User: How does a small protein grip an exposed strand edge, where backbone groups need hydrogen-bond partners and the nonpolar side chains around them need cover from water? My target is a ferrous iron transporter FeoA-like domain-containing protein from unclassified Candidatus Aminicenantes, and I have a 75-residue minibinder.

Target: MISLLEAPQDKPLRIVAIQGPEGARRRLLSLGLRTGIMVELSSQAPFGGPVLVKDKEKGMCFALGRGIARRIQVDIVDGRK

Starting binder: SRKERIIAKAEKLNKQASKLYRAAGKTKEADSQEKVFNKYKKKRDVSMERLLALAFQAILEGDDDGVYAQPISNQ

Co-folded model of the target and the binder:
Amino acid sequence: MISLLEAPQDKPLRIVAIQGPEGARRRLLSLGLRTGIMVELSSQAPFGGPVLVKDKEKGMCFALGRGIARRIQVDIVDGRK
Amino acid sequence: SRKERIIAKAEKLNKQASKLYRAAGKTKEADSQEKVFNKYKKKRDVSMERLLALAFQAILEGDDDGVYAQPISNQ
Repeated sequence: MISLLEAPQDKPLRIVAIQGPEGARRRLLSLGLRTGIMVELSSQAPFGGPVLVKDKEKGMCFALGRGIARRIQVDIVDGRK
Repeated sequence: SRKERIIAKAEKLNKQASKLYRAAGKTKEADSQEKVFNKYKKKRDVSMERLLALAFQAILEGDDDGVYAQPISNQ
């Protein structure tokens, strides 16, 4: 698994762990960003910009500060079934 | 229309964020922000344009832990 900050763009990713303070993790959960969901990294500015992700199954877009994105661990889900 | 007003507001916020990055001497960051904004402007992805503007403004204000959510704009 890798940090969301290290993940490739436009590939299916599965959230496998969310680290950090309980308050931040609870806020993510209330917005639907939880372990087990599939997201795609839509944009990441290389020099301190926000991380933009999409959950196409639920029809939601998220903009994440880099501190939050760093604490989200993902696996790349590709052609291996 | 309401959609046009939302797009114009998102564009204004992104220009403001770019100006602030340049004033701080962060030219590469400003260029990167403008490139990402223009990508979603060409796709007419209003939700991502708006999210981008809000996220850049929050980062400039020091909110490294911000989270913003919106429905996907299917245009």

Expert: Every structure and binding effect here is computed by a predictive model, not measured. The binder's strand and flanking loops, from D64 to I72, form backbone hydrogen bonds along the target between G59 and G67. Binder V67 nestles among target L28, L31, L64 and I68. The binder's third helix covers target P50, L52 and C61 through A63, while its second helix reaches the target loop carrying F47. Each variant is compared with the template, the best design so far.

User: Evaluate the effect on affinity of changing the binder's A to V at position 17 and Y to F at position 68.

Expert: Predicted affinity increases, and this variant becomes the template. Position 17, in the first helix, has no lasting target contact either way. Strand residue 68 loses its hydroxyl but keeps its packing and backbone hydrogen bond with target A63. Binder S32 slips off target P46. These contacts do not explain the gain.

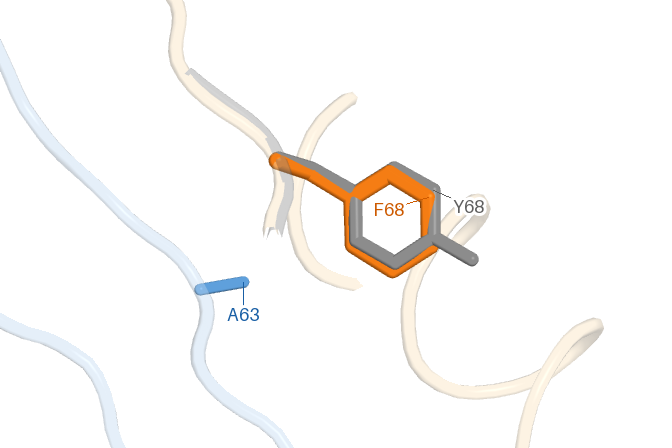
Y to F at position 68 beside target A63, with the old side chain gray, the new one orange and the target blue. The close-ups each come from a single predicted structure, whose polar contacts are dashed; the text counts only contacts that most of the models share.

User: Is binding lower or higher after V to A at position 36 and I to L at position 59?

Expert: Much lower in the prediction, with no reliable bound arrangement. In the template, V36 on the second helix rests against target S43, and I59 on the third grazes target P50. Shrinking one side chain and reshaping the other may unseat the helices, but neither can be blamed alone.

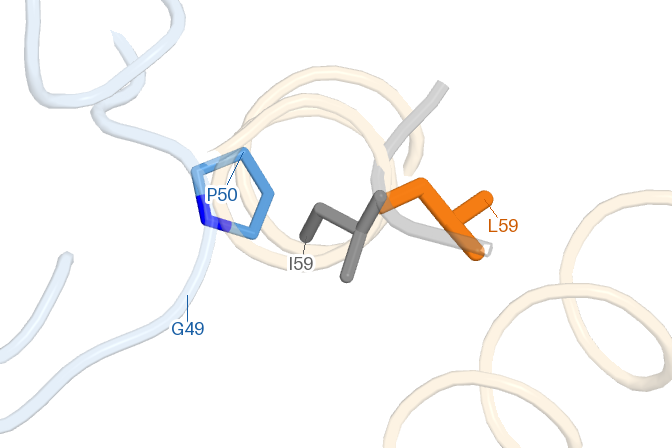
I to L at position 59 near target G49 and P50, with the variant laid onto the template's pose.

User: Estimate whether E to Q at position 29, S to E at position 32 and G to F at position 66 improve, impair or maintain binding.

Expert: They likely improve predicted binding, and all three carry forward. Loop residue 66 keeps its backbone hydrogen bond to target G65, and its new ring lies against target P50, A63, L64 and G65. On the second helix, Q29 retains target F47 but leaves G48, and E32 settles against target A45. Binder F68 stops packing against target A63. The ring plausibly buries surface that glycine leaves open, though its contribution is not isolated.

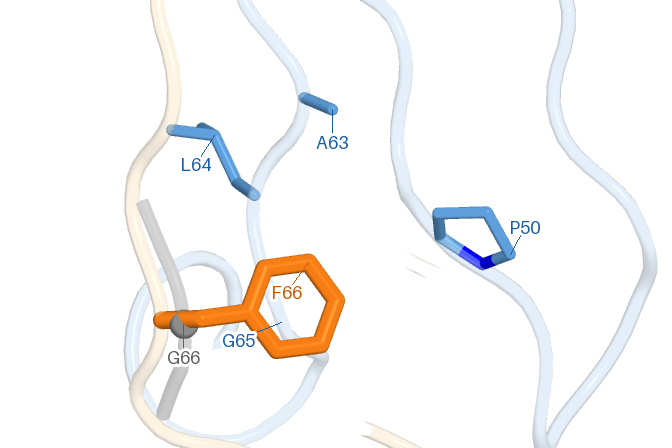
G to F at position 66, with target P50, A63, L64 and G65.

User: Does combining S to Y at position 47, A to H at position 55 and F to L at position 56 improve binding?

Expert: No, predicted binding is far worse, and the binder cannot be placed with confidence. All three sit on the third helix, where the template's A55 and F56 meet target P50 and S47 has no stable partner. Histidine may crowd the proline, while leucine gives up a flat aromatic face.

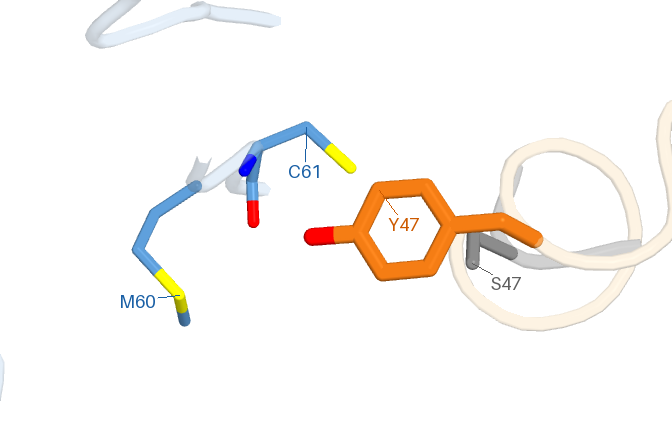
S to Y at position 47 near target M60 and C61, with the variant superimposed on the template's pose.

User: Verdict on Y to A at position 40 and Q to E at position 70?

Expert: Predicted to be detrimental. On the second helix, alanine loses the tyrosine's light contact with target S42 and L52. Strand residue 70 keeps its backbone hydrogen bond to target C61, so the cost may come from the missing ring or the added charge.

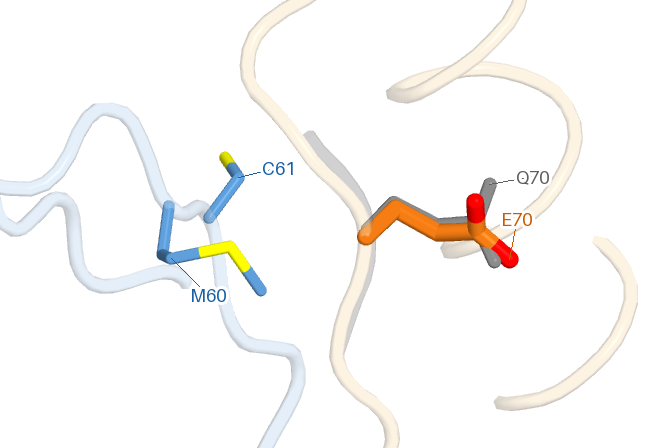
Q to E at position 70, with target M60 and C61.

User: Evaluate A to V at position 55 with D to A at position 64.

Expert: Computed affinity decreases sharply. V55 still touches target P50, and loop residue 64 keeps its backbone bonds to target R66 and G67. However, binder L51 loses target C61 and F62, and binder F56 loses target P50. The branched valine may be levering the third helix away, although removing the aspartate could also matter.

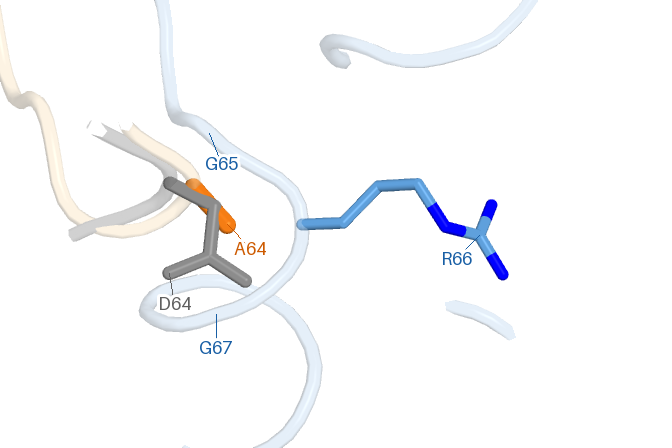
D to A at position 64, with target G65, R66 and G67.

User: Is binding lower or higher after A to V at position 53?

Expert: Neither; it is predicted to be essentially the same, so the template stays. This third-helix position makes no persistent target contact with either side chain. Elsewhere, binder D65 trades a salt bridge with target R71 for a backbone hydrogen bond to target R27.

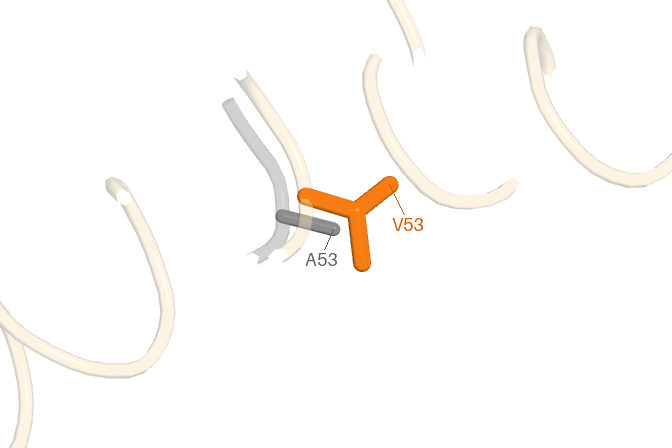
A to V at position 53, with no target residue near enough to draw.

User: Estimate the effect of K to R at position 39, F to W at position 66 and A to H at position 69.

Expert: They likely impair modelled binding. Binder R39 turns a glancing contact into a hydrogen bond with the backbone of target S42, W66 keeps phenylalanine's partners, and H69 on the strand reaches target L31 and M60 as well as F62. Binder I72, however, loses target K54. The larger side chains may touch more while fitting less comfortably.

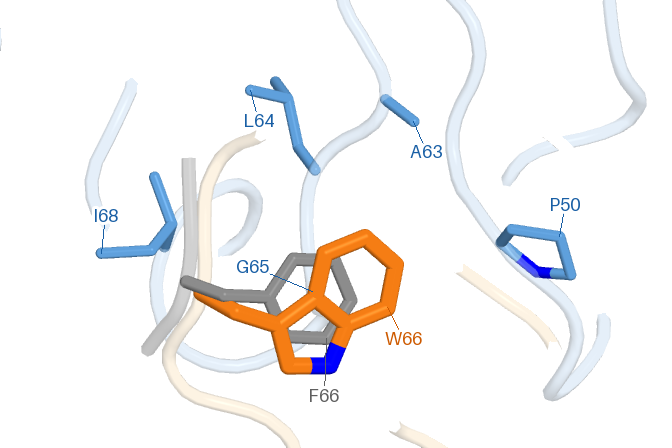
F to W at position 66, with target P50, A63, L64, G65 and I68.

User: Do M to W at position 48, L to Y at position 52 and P to T at position 71 improve binding?

Expert: No, they are expected to make it worse. On the third helix, W48 adds target S42 to its contacts with L52 and C61, and Y52 touches target P50 as well as L52. Strand residue T71 leans on target M60, which proline only brushes. The added contacts do not explain the loss; two bulky rings may fit poorly where more pliable side chains suffice.

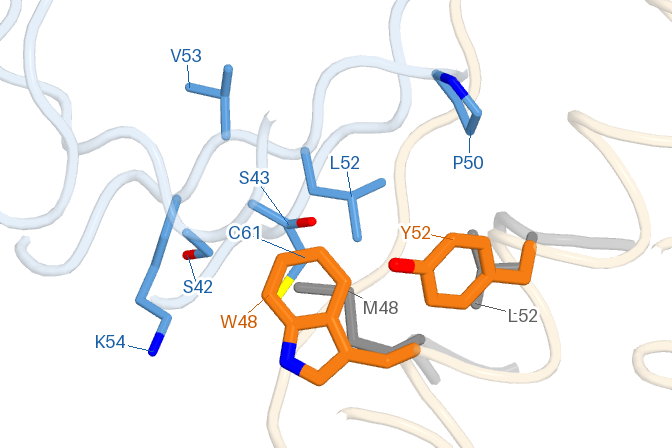
M to W at position 48 and L to Y at position 52, with target residues including S42, P50, L52 and C61.

User: Verdict on Y to H at position 21, E to Q at position 32 and D to E at position 64?

Expert: Detrimental, by prediction. First-helix residue 21 only skims the target loop around G48 either way. Binder Q32 gives up target A45 for a faint touch on P46, while E64 preserves the backbone bonds to target R66 and G67. Looser loop packing or the longer acid could be responsible.

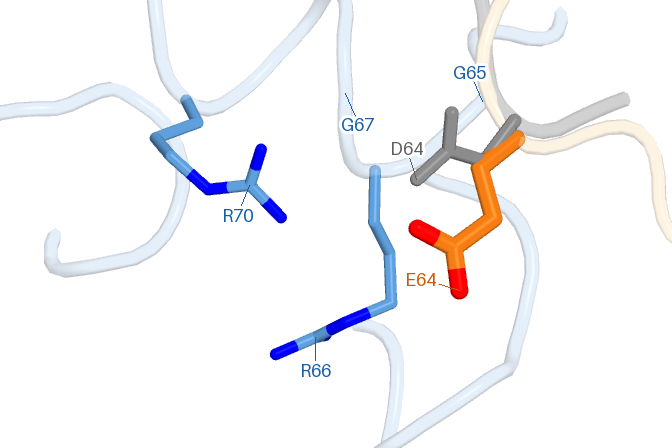
D to E at position 64, with target G65, R66, G67 and R70.

User: Evaluate E to D at position 32 alone.

Expert: There is no discernible effect on predicted affinity, and the template keeps E32. Aspartate retains target A45, adds P46 and hydrogen-bonds to the backbone of F47. Binder K39 also gains a bond to target S42. Such hydrogen bonds may merely repay the cost of displacing water.

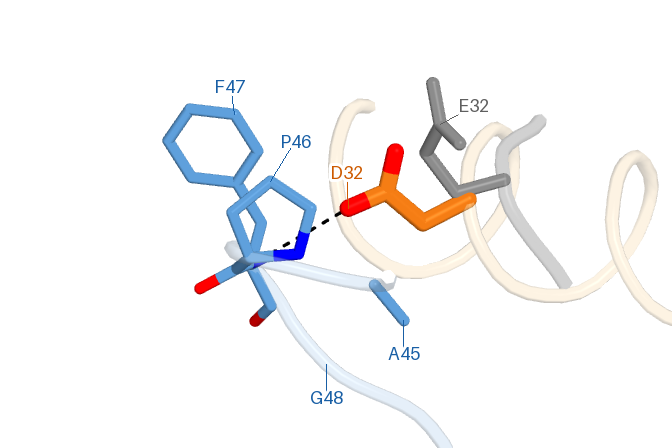
E to D at position 32, with target A45, P46, F47 and G48.

User: Is binding lower or higher after F to Y at position 56?

Expert: Higher, as predicted, and Y56 enters the template. Both rings rest on target P50, a pairing that suits proline's affinity for aromatic faces. The gain belongs to this single change, but no new hydrogen bond accounts for it. The hydroxyl may suit a partly exposed ring edge.

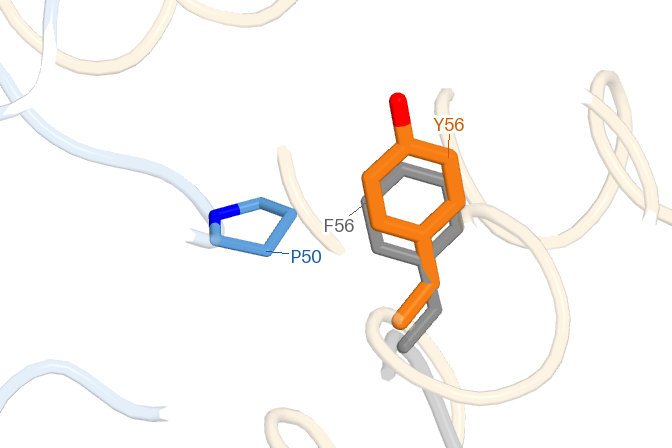
F to Y at position 56, with target P50.

User: Estimate the effect of K to N at position 39, Y to I at position 56 and I to N at position 72.

Expert: They likely impair predicted binding severely. Binder N39 loses a slight touch on target S42, and I56 leaves target P50. Loop residue N72 keeps its backbone bond to target G59 but no longer covers target K54 and M60. Binder L52 also parts from target L52. Lost packing at several sites probably outweighs gains such as a salt bridge from binder D45 to target K54.

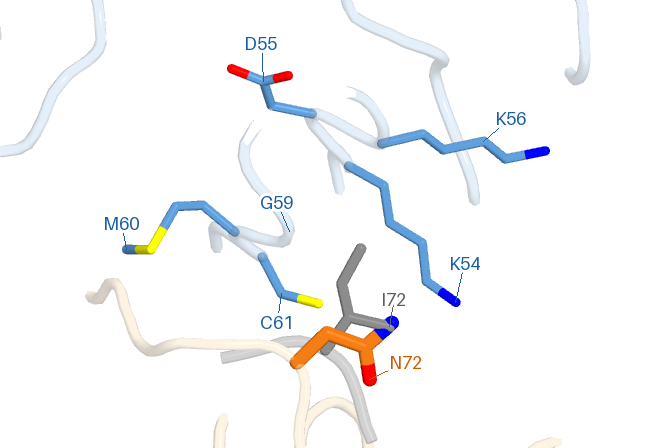
I to N at position 72, with target residues including K54, G59, M60 and C61.

User: Does I to F at position 59 with D to I at position 64 improve binding?

Expert: No, computed binding is worse. Binder F59 spreads from target G49 onto G48, and I64 adds packing to its backbone bonds with target R66 and G67. Meanwhile, binder K28 and Q29 lose target F47 and G48, respectively. The ring may disturb that loop, or removing an acid near target arginines may be costly.

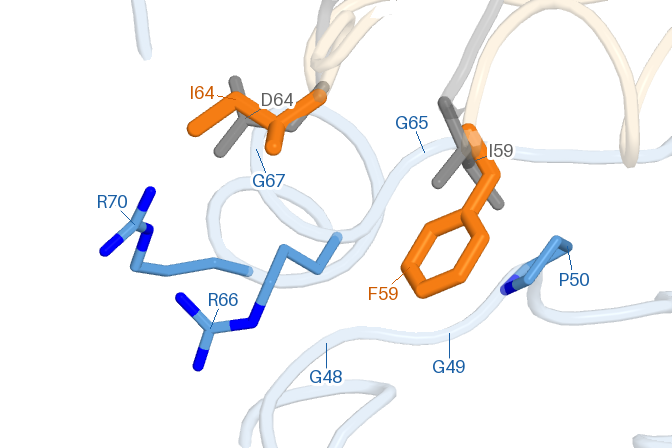
D to I at position 64 and I to F at position 59, with target residues including G48, G49, R66 and G67.

User: Verdict on Y to F at position 40, K to E at position 43 and A to G at position 55?

Expert: Beneficial in the prediction, and all three join the template. Binder F40 packs against target S42 and L52, which tyrosine only grazes. Position 43 stays without a regular partner, and G55 eases off target P50. Binder D45 gains a salt bridge with target K54 and binder K39 a hydrogen bond to target S42, though a few other contacts lapse. Trimming a hydroxyl and a methyl may let the helices seat better.

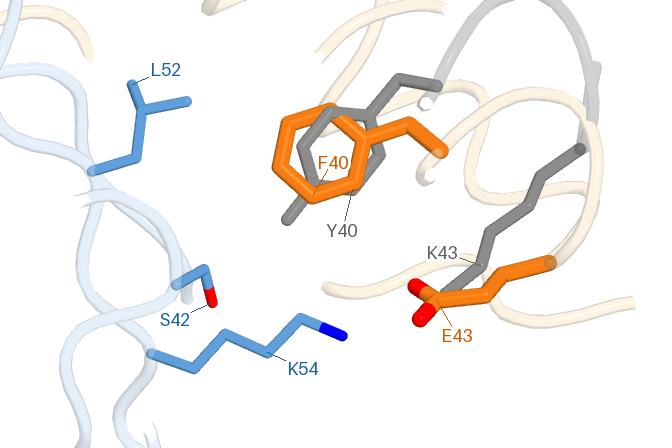
Y to F at position 40 and K to E at position 43, with target S42, L52 and K54.

User: Evaluate L to Y at position 52, D to H at position 65 and I to F at position 72.

Expert: Predicted affinity decreases greatly. Binder Y52 again adds target P50, and F72 keeps all of isoleucine's partners. Loop residue H65 retains target I68 and gains G67, but loses the backbone hydrogen bond to target R27. Crowding by the rings or loss of negative charge near that arginine could contribute.

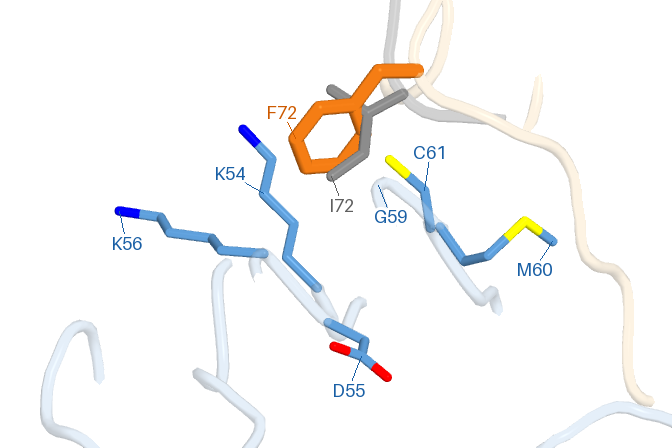
I to F at position 72, with target residues including K54, K56, G59, M60 and C61.

User: Is binding lower or higher after K to Q at position 39 and F to L at position 66?

Expert: Far lower, as modelled, with no dependable complex. In the template, K39 bonds to the backbone of target S42, and F66 spans target P50 and A63 through G65. Leucine may cover that patch poorly, but the lysine change could share the blame.

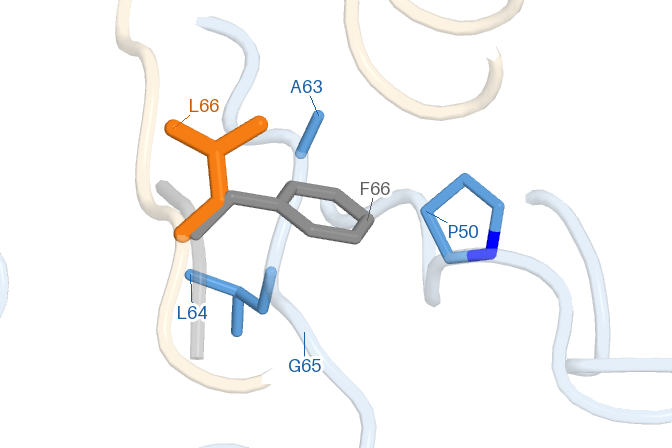
F to L at position 66, with target P50, A63, L64 and G65.

User: Which design is best overall?

Expert: The template holding V17, Q29, E32, F40, E43, G55, Y56, F66 and F68. Its interface is confidently modelled, and its predicted binding is far better than the starting design's.

Final binder: SRKERIIAKAEKLNKQVSKLYRAAGKTKQADEQEKVFNKFKKERDVSMERLLALGYQAILEGDDDFVFAQPISNQ

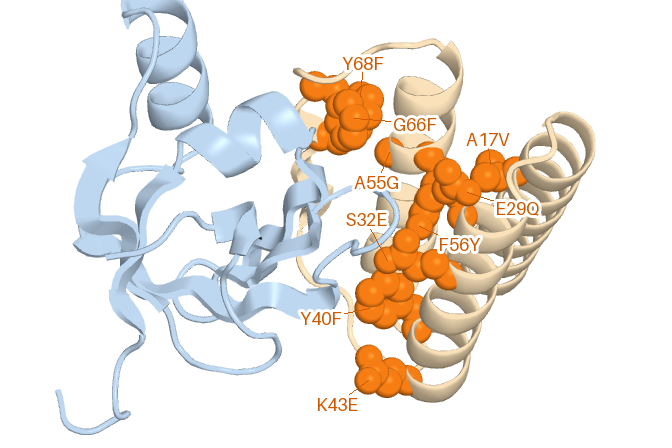
The final complex, with the target pale blue, the binder pale orange and side chains that differ from the start as orange spheres.

User: What does this target want from a binder?

Expert: The predictions favor backbone pairing through binder positions 64, 66, 68, 70 and 72, supported by nonpolar packing from binder F40, M48, L51, L52, V67 and I72. Around target P50, they favor tyrosine at binder position 56, phenylalanine at 66 and a very small residue at 55, though only the tyrosine's benefit is isolated. Either acid serves at 32.

They disfavor variants that enlarge 55, remove the ring at 56, put bulky aromatics at 48 or 52, or replace binder K39, D64, F66 or I72, although each warning rests on combined changes. Throughout, extra contacts alone are a poor guide to better predicted binding.